The binder covers a surface of a TIR protein from the Bacteroidota/Chlorobiota group where largely hydrophobic helical faces meet loops bearing aromatic, polar and charged side chains. All structures and outcomes here are computed, so effects on binding are plausible estimates and have not been measured.

Target sequence: MKKIFISYSKQDLRLVNKFIEHLSALQRDGKVSHWYCSELEAGSVWNDEIQKHLEEADIACFMVSPNFMKTDYIHEHEIKKAFERKDKDPNFKIVPIILNFCRWTTVNNDLGKFTALPYTAKPVMDFKNQDMAWYIIEECLRLMIDNDLNPTGENFYNNQKLPTDVLKIYNRIVEGKVDNDNV

Starting binder, 73 residues in three helices: SIEEQVQRMQYEAGDAIDDSEASPEEMVALQMLAQSLADFVRAGPGEEAQREALREAEEKNQELIELARRLNQ

Predicted structure:
């Protein structure tokens, strides 16, 4: 079972609560054991408790938004510490979760090095049905945990890294297109 | 720039998938494929390699977009 570290702005709590509902589903399925919430607001400071939970986590989820990007330097410090942890443990996963439109791939933080969820970096708030966005995030996390995947695009170049169930679905869609074209 | 073109390609696919009648499982599969095309381009070891990869990825991205649109029919 995986331990999750969640960093988010207090101003995004409504959206983060939706994410936590889906983490609870992963917990019921035996995929996630527990999570630690690092809720950020003006005046937040890095401390030993935050460091301990980040060092114990298997996956760090950064809930990216304009609110998150505006919080004090602590979000940049947490991101830096997550990179230090990943250098020591390649199995540690860093997952940006894009809540709303913002410039999260800036020089000041290197989160842009990691593939964000939802895939294609489409923000949750931009989905026609935000509940679908959360379901997709849950399923992507489940696939990552079950298959020990990094959220990187190298999987396309080596199709063997995509989950078998995902490839079966894609192939059915492609085969349906060929049949319908009557070429 | 190449990165701007990759971001546009990603956004077009993401919007087409969101507008489709794909099932939740189909959306996950289509989104993973769309993301892998962008990552394929970004993995190129220089601007010339990335431009070649971008041409290939754009073709596959259009196929993916059309596939998503057919799910509406």
């Amino acid at each position: 079972m995986k331990k999750i570290f969640i960093s988010y702005s207090k101003q995004d709590l409504r959206l983060v609560n939706k994410f936590i509902e889906h983490l609870s589903a992963l917990q019921r399925d035996g995929k996630v054991s527990h999570w630690y919430c690092s809720e950020l607001e003006a005046g937040s400071v890095w401390n030993d408790e935050i460091q301990k939970h980040l060092e114990e986590a298997d996956i760090a989820c950064f809930m990216v938004s304009p609110n998150f990007m505006k919080t004090d330097y602590i979000h940049e410090h947490e991101i830096k510490k997550a990179f230090e942890r990943k250098d020591k443990d390649p199995n540690f996963k860093i997952v940006p979760i894009i809540l709303n439109f913002c410039r999260w791939t800036t020089v000041n933080n290197d989160l842009g090095k990691f593939t964000a969820l939802p895939y294609t970096a489409k923000p949750v708030m931009d989905f026609k049905n935000q509940d679908m966005a959360w379901y997709i995030i849950e399923e992507c996390l489940r696939l990552m945990i079950d298959n020990d995947l990094n959220p990187t695009g190298e999987n396309f170049y080596n199709n063997q890294k995509l989950p078998t169930d995902v490839l079966k679905i894609y192939n059915r869609i492609v085969e349906g297109k060929v049949d319908n074209d009557n070429v | 720039s190449i990165e701007e073109q990759v971001q546009r390609m990603q956004y077009e696919a993401g919007d087409a998938i969101d507008d489709s009648e794909a099932s939740p499982e189909e959306m996950v599969a289509l989104q993973m494929l769309a993301q892998s095309l962008a990552d394929f381009v970004r993995a190129g070891p220089g601007e010339e390699a990335q431009r070649e990869a971008l041409r290939e990825a754009e073709e596959k991205n259009q196929e993916l977009i059309e596939l998503a649109r057919r799910l509406n029919q």

Each trial edits the reference, meaning the best design so far. Edited positions belong to the binder, and the residues they contact belong to the target.

Trial 1 combines D18Y, E26D and R70K. D18 forms a salt bridge with K122, hydrogen-bonds to the K128 backbone and lies against F127; E26 rests on I169 and I173; R70 pairs with D181. The variant ranks far worse and cannot be placed reliably on the target. Losing the acid beside two lysines is a plausible cause, though either shortened side chain could contribute.

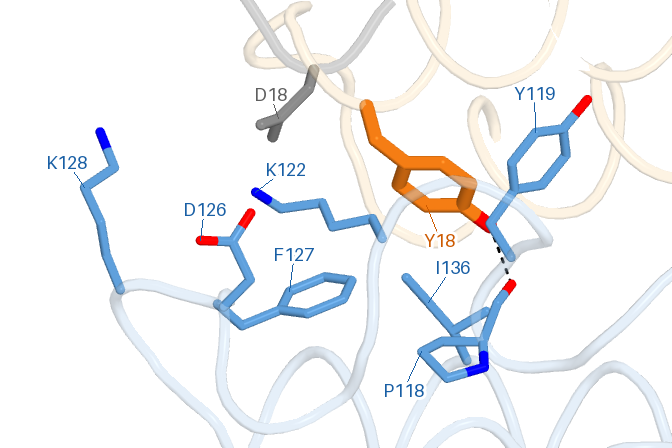
D18Y near target K122, F127 and K128, with the old side chain gray, the new one orange and target residues blue. Throughout, dashed lines are the polar contacts of just the one model drawn; the text goes by what most predictions agree on, which may be fewer bonds.

Trial 2 makes F40Y and E66Y. F40 lies against F156 and Y157, while E66 has no lasting contact. The calculation strongly disfavors the pair. Neither tyrosine holds onto the target, and the binder shifts, separating its E26 from target I173. The added hydroxyl at 40 may suit this aromatic patch poorly.

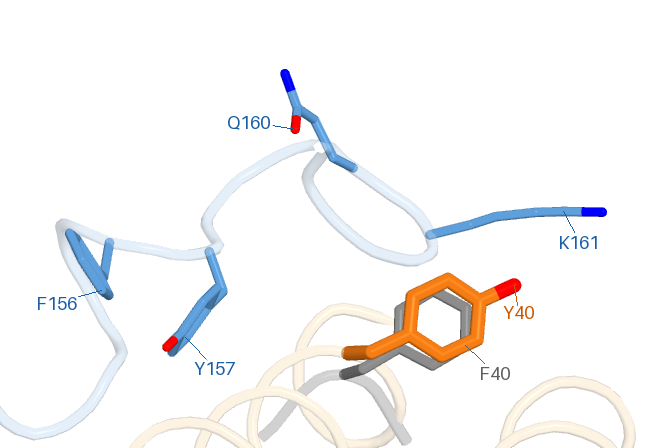
F40Y with target F156 and Y157.

Trial 3 introduces D15N and M27R. D15 pairs with K122 but also sits close to the like-charged D126, and M27 touches M132 and I136. This design ranks better and becomes the reference. N15 hydrogen-bonds to K122, R27 stays on M132, and binder Q31 gains a bond to the Y119 backbone. The neutral amide probably keeps the lysine partner while relieving repulsion from D126, but the two edits are not tested separately.

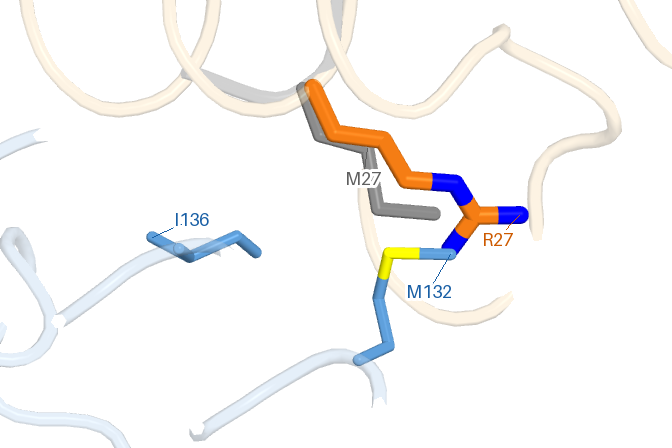
M27R beside target M132 and I136.

Trial 4 brings Q10K, R27Y and Q31M. Q10 touches T120, R27 touches M132, and Q31 bonds to the Y119 backbone while resting on I136. The result scores far below the reference. K10 stays on T120, Y27 reaches I136 as well as M132, and M31 spreads over Y119, T120, F127 and I136. Methionine cannot replace the glutamine's hydrogen bond, which may matter more than the extra packing.

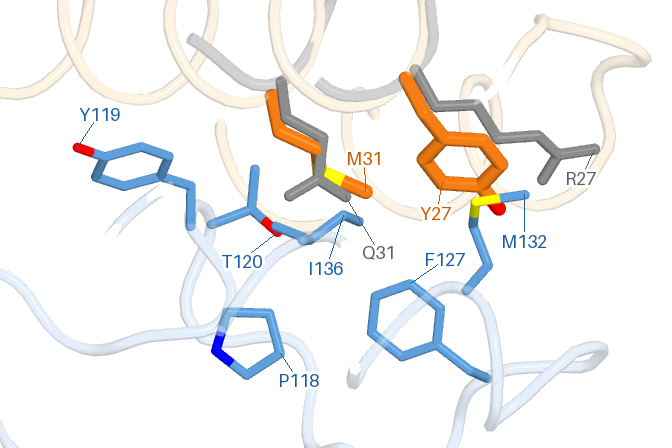
Q31M and R27Y among target Y119, T120, F127, M132 and I136.

Trial 5 pairs D18G with P24A. D18 engages K122, F127 and K128, and P24, early in helix 2, sits on M132 and Y135. A much weaker binder is expected, and no dependable binding position emerges. Glycine removes the salt bridge and tends to loosen a helix, while alanine offers less surface than proline, so both edits are suspects.

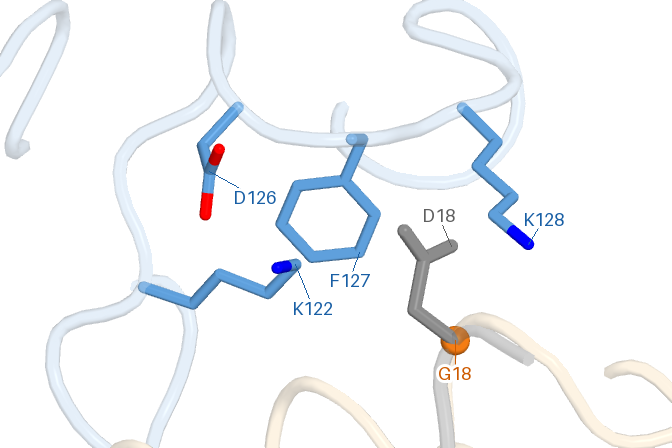
D18G, overlaid on the reference pose, with target K122, F127 and K128.

Trial 6 makes Q35K and L37N in helix 2. Q35 touches T115 and Y119 and bonds to the T120 backbone; L37 has no persistent contact at this stage. The calculation favors the variant, and both edits carry forward. K35 keeps only Y119, and N37 grazes Y157. Elsewhere, binder Q10 gains a bond to the Y119 backbone, Q31 bonds to T120, and Y11 settles against K122. The benefit may therefore be indirect, through a closer fit along this target loop.

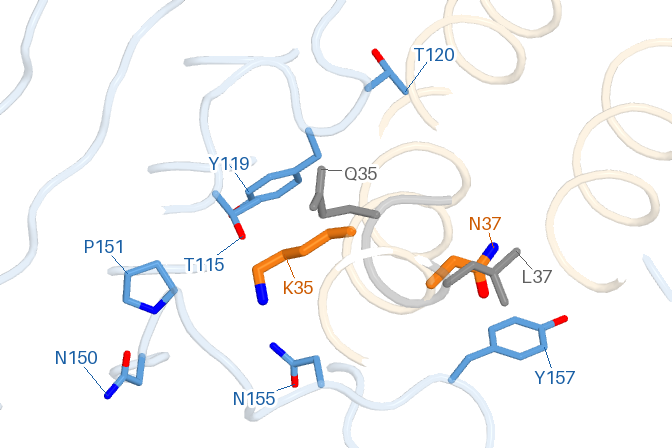
Q35K and L37N with target T115, Y119, T120 and Y157.

Trial 7 combines V28Q with F40Y. V28 nestles against Y135, I136 and E139, whereas F40 now only brushes F156 and N158. The design ranks far worse, and its placement on the target is uncertain. A longer, polar side chain probably fits badly at the mostly hydrophobic site of V28, although F40Y also appeared in the disfavored trial 2.

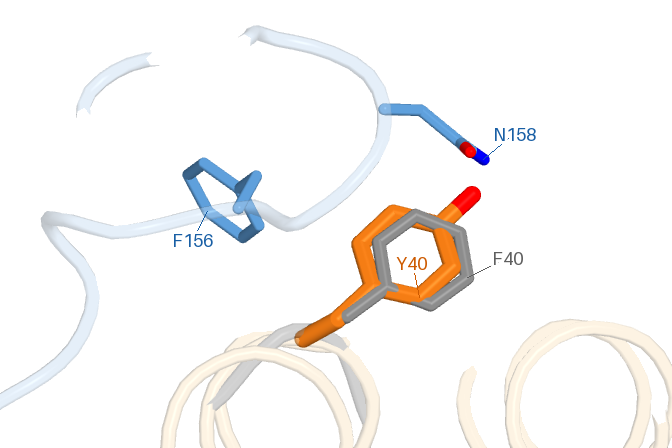
F40Y, superimposed on the reference pose, near target F156 and N158.

Trial 8 introduces S36M and L67I. S36 lies on Y157 and bonds to its backbone, and L67, in helix 3, contacts Y170, I173, V174 and K177. This variant scores below the reference. The binder moves, bringing M36 onto T152 and Y170, and I67 onto D165 and I169. Added bulk and a lost hydrogen bond at 36, or altered branching at 67, could each upset the fit along the target helix.

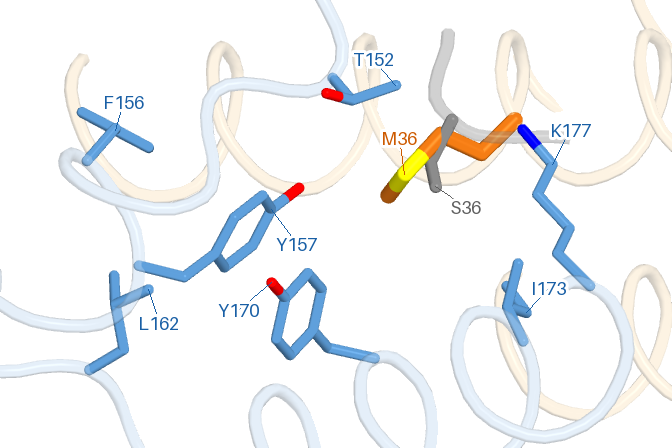
S36M among target T152, Y157 and Y170.

Trial 9 makes A29L, Q31N and L71M. A29 sits against I169, Q31 bonds to T120 and the Y119 backbone, and L71 skims I173. The set is strongly disfavored, and no trustworthy complex is obtained. Leucine may be too large for the space at 29, and asparagine may be too short to reach the partners of Q31.

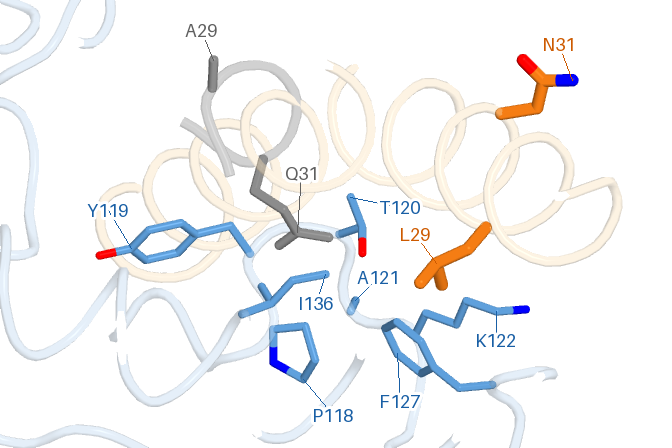
Q31N and A29L, overlaid on the reference pose, with target Y119, T120 and I136.

Trial 10 pairs D18V with L67I. D18 makes the salt bridge to K122, and L67 rests on the target helix from Y170 to K177. Binding is expected to be much weaker, and the binder finds no well-defined position. Valine supplies neither charge nor a side-chain hydrogen bond, consistent with earlier replacements of D18, but L67I was also part of a disfavored variant.

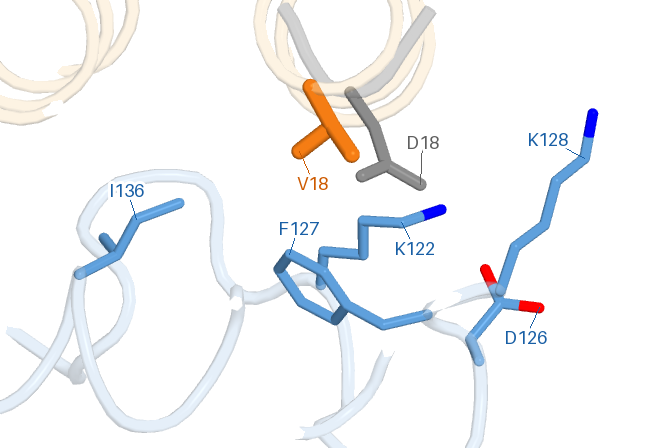
D18V near target K122, F127 and K128.

Trial 11 brings N15Q and E26Y. N15 hydrogen-bonds to K122, and E26 lies on I173. The variant ranks far worse. Q15 only grazes K122 and Y26 touches I169, while the binder shifts and its Y11 leaves K122. The longer amide may miss the geometry that asparagine achieves, or the new ring may displace helix 2.

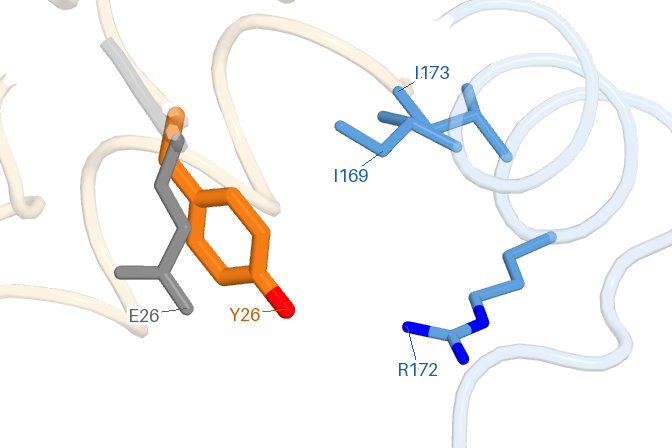
E26Y beside target I169 and I173.

Trial 12 makes Q5R, Q31H and A43S. Neither Q5 nor A43 has a regular target partner, while Q31 bonds to T120 and the Y119 backbone and touches I136. The design scores above the reference and replaces it. H31 keeps the T120 bond and the I136 contact, S43 meets G153 and F156, and R5 remains uninvolved. Binder K35 and R42 gain bonds to the backbones of N150 and G112, respectively, and D39 reaches G153, although S36 leaves Y157. Histidine seems to preserve the essential polar link while helix 2 engages more of the loops, but no single edit can be credited.

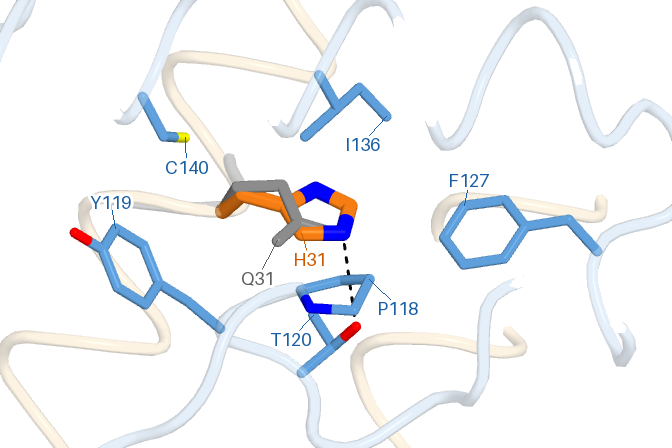
Q31H with target Y119, T120 and I136.

Trial 13 combines Y11F, R27Y and M32Y. Y11 lies on F101 and K122 and hydrogen-bonds to D126 and, through its backbone, to T120. R27 touches M132 and I136, and M32 sits among Y119, L143 and V166. The calculation disfavors this set by a wide margin. F11 retains only F101, Y27 keeps the same partners, and Y32 adds L162 and P163. Removing the hydroxyl at 11 plausibly costs the D126 bond, and the larger ring at 32 may hinder the fit nearby, where binder K35 and D39 lose contacts.

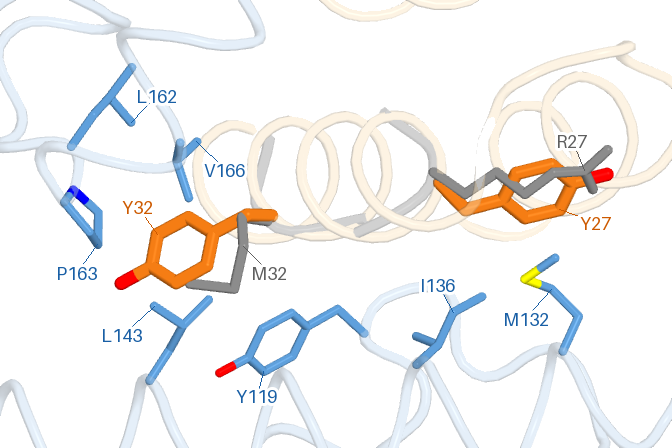
M32Y and R27Y with target Y119, M132, I136, L143 and V166.

Trial 14 introduces D18Y and K35R. D18 pairs with K122 and bonds to the K128 backbone, while K35 lies on Y119 and bonds to the N150 backbone. The outcome falls far below the reference. Y18 reaches M132 and bonds to the backbones of K128 and N129, yet its salt bridge is gone, as is the one between binder D19 and K128. R35 touches T115 and Y119 but loses N150. The added contacts apparently do not make up for the lost charge pairs and the N150 bond.

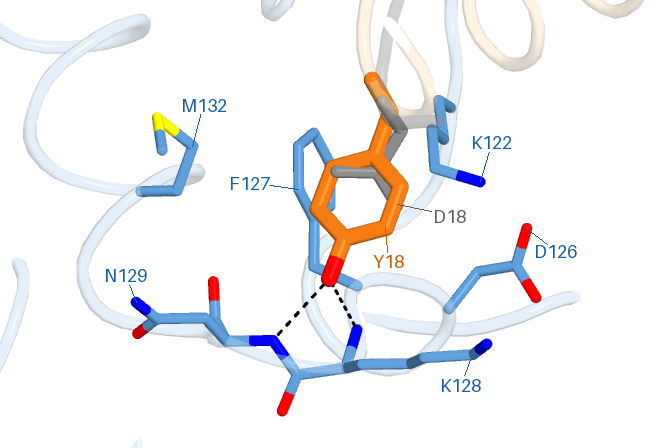
D18Y among target K122, F127, K128, N129 and M132.

Trial 15 makes Y11S, I17E and L33F. Y11 contacts F101, T120, K122 and D126, I17 lightly touches T120, and L33 rests on L162 and Y170. The variant is expected to be a far weaker binder, and its position is unresolved. Serine lacks both the ring and the reach of tyrosine, though new charge at 17 or bulk at 33 could also interfere.

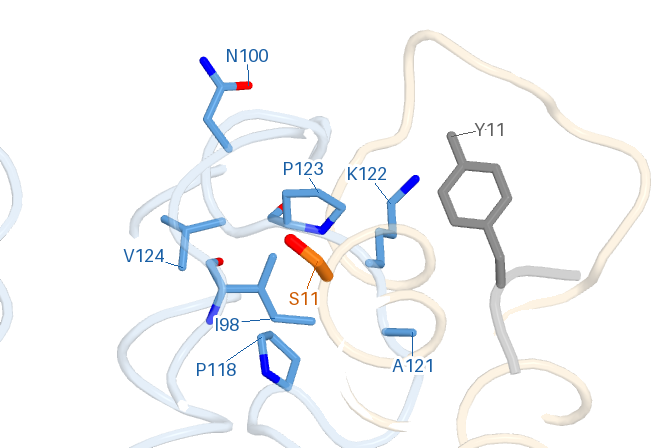
Y11S, laid over the reference pose, near target P118, A121 and K122.

Trial 16 pairs E3L with M32A. E3 just brushes G112, and M32 contacts Y119, L143 and V166. This design ranks worse. L3 is as peripheral as before, while A32 keeps only V166. The likeliest explanation is that alanine leaves a hydrophobic pocket underfilled.

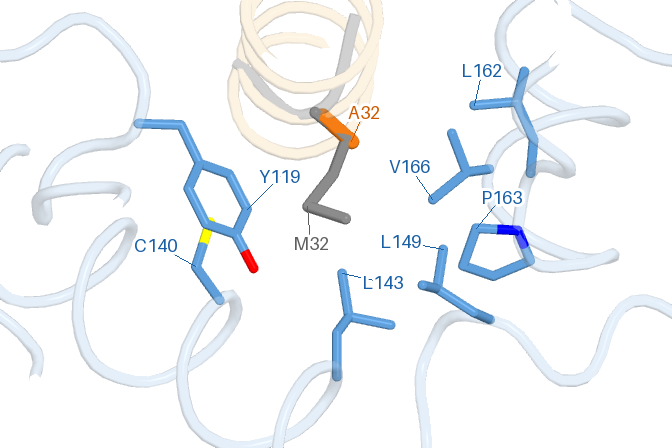
M32A with target Y119, L143 and V166.

Trial 17 combines H31F and A38K. H31 bonds to T120 and lies against I136, and A38 makes slight contact with T115. The pair is heavily disfavored. F31 settles on Y119, F127 and I136 without the T120 bond, and K38 still only skims T115. Binder Q10 and Y11 also lose their bonds to the backbone of that loop. As with methionine in trial 4, a nonpolar residue at 31 seems a poor substitute for a hydrogen-bonding one.

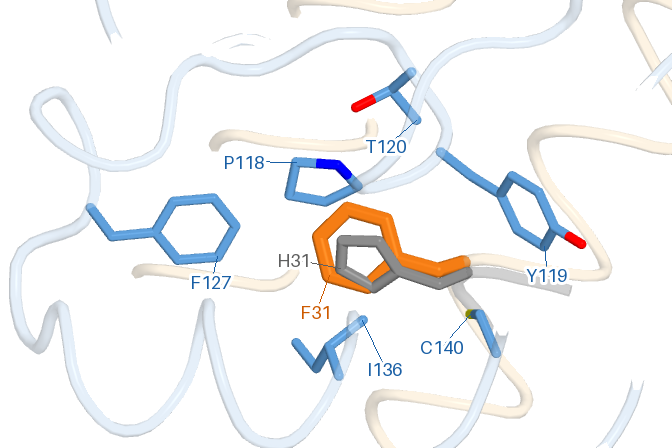
H31F among target Y119, T120, F127 and I136.

The best design overall comes from trial 12 and carries Q5R, D15N, M27R, Q31H, Q35K, L37N and A43S. It ranks far better than the start, and its interface is predicted with confidence.

Final binder: SIEERVQRMQYEAGNAIDDSEASPEERVALHMLAKSNADFVRSGPGEEAQREALREAEEKNQELIELARRLNQ

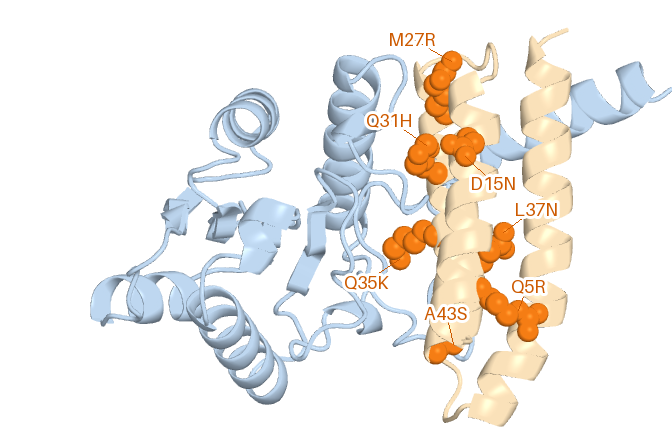
The final complex, with the target pale blue, the binder pale orange and side chains that differ from the start as orange spheres.

Because edits come in groups, preferences at single positions remain inferences. Along the target loop from Y119 to K128, the predictions favor precise polar contacts: tyrosine at binder position 11 for F101 and D126, neutral asparagine at 15 for K122, and aspartates at 18 and 19 for the lysines. Position 31 appears to need a side chain that can reach the loop and hydrogen-bond to it, as histidine and glutamine do.

Against the target's helices, the predictions favor modestly sized nonpolar residues: binder P24 and V28 around Y135, A29 on I169, M32 in the pocket beside L143, and L33 and L67 on Y170, with R70 pairing with D181 at the edge. Binder K35, D39, R42 and S43 extend the interface over the flanking loops, and F40 meets F156. The changes to avoid are removing the acid at 18, stripping the hydroxyl from 11, making 31 nonpolar or shorter, and greatly shrinking or enlarging 32. Variants that trade hydrogen bonds or salt bridges for broader packing are repeatedly predicted to bind more weakly.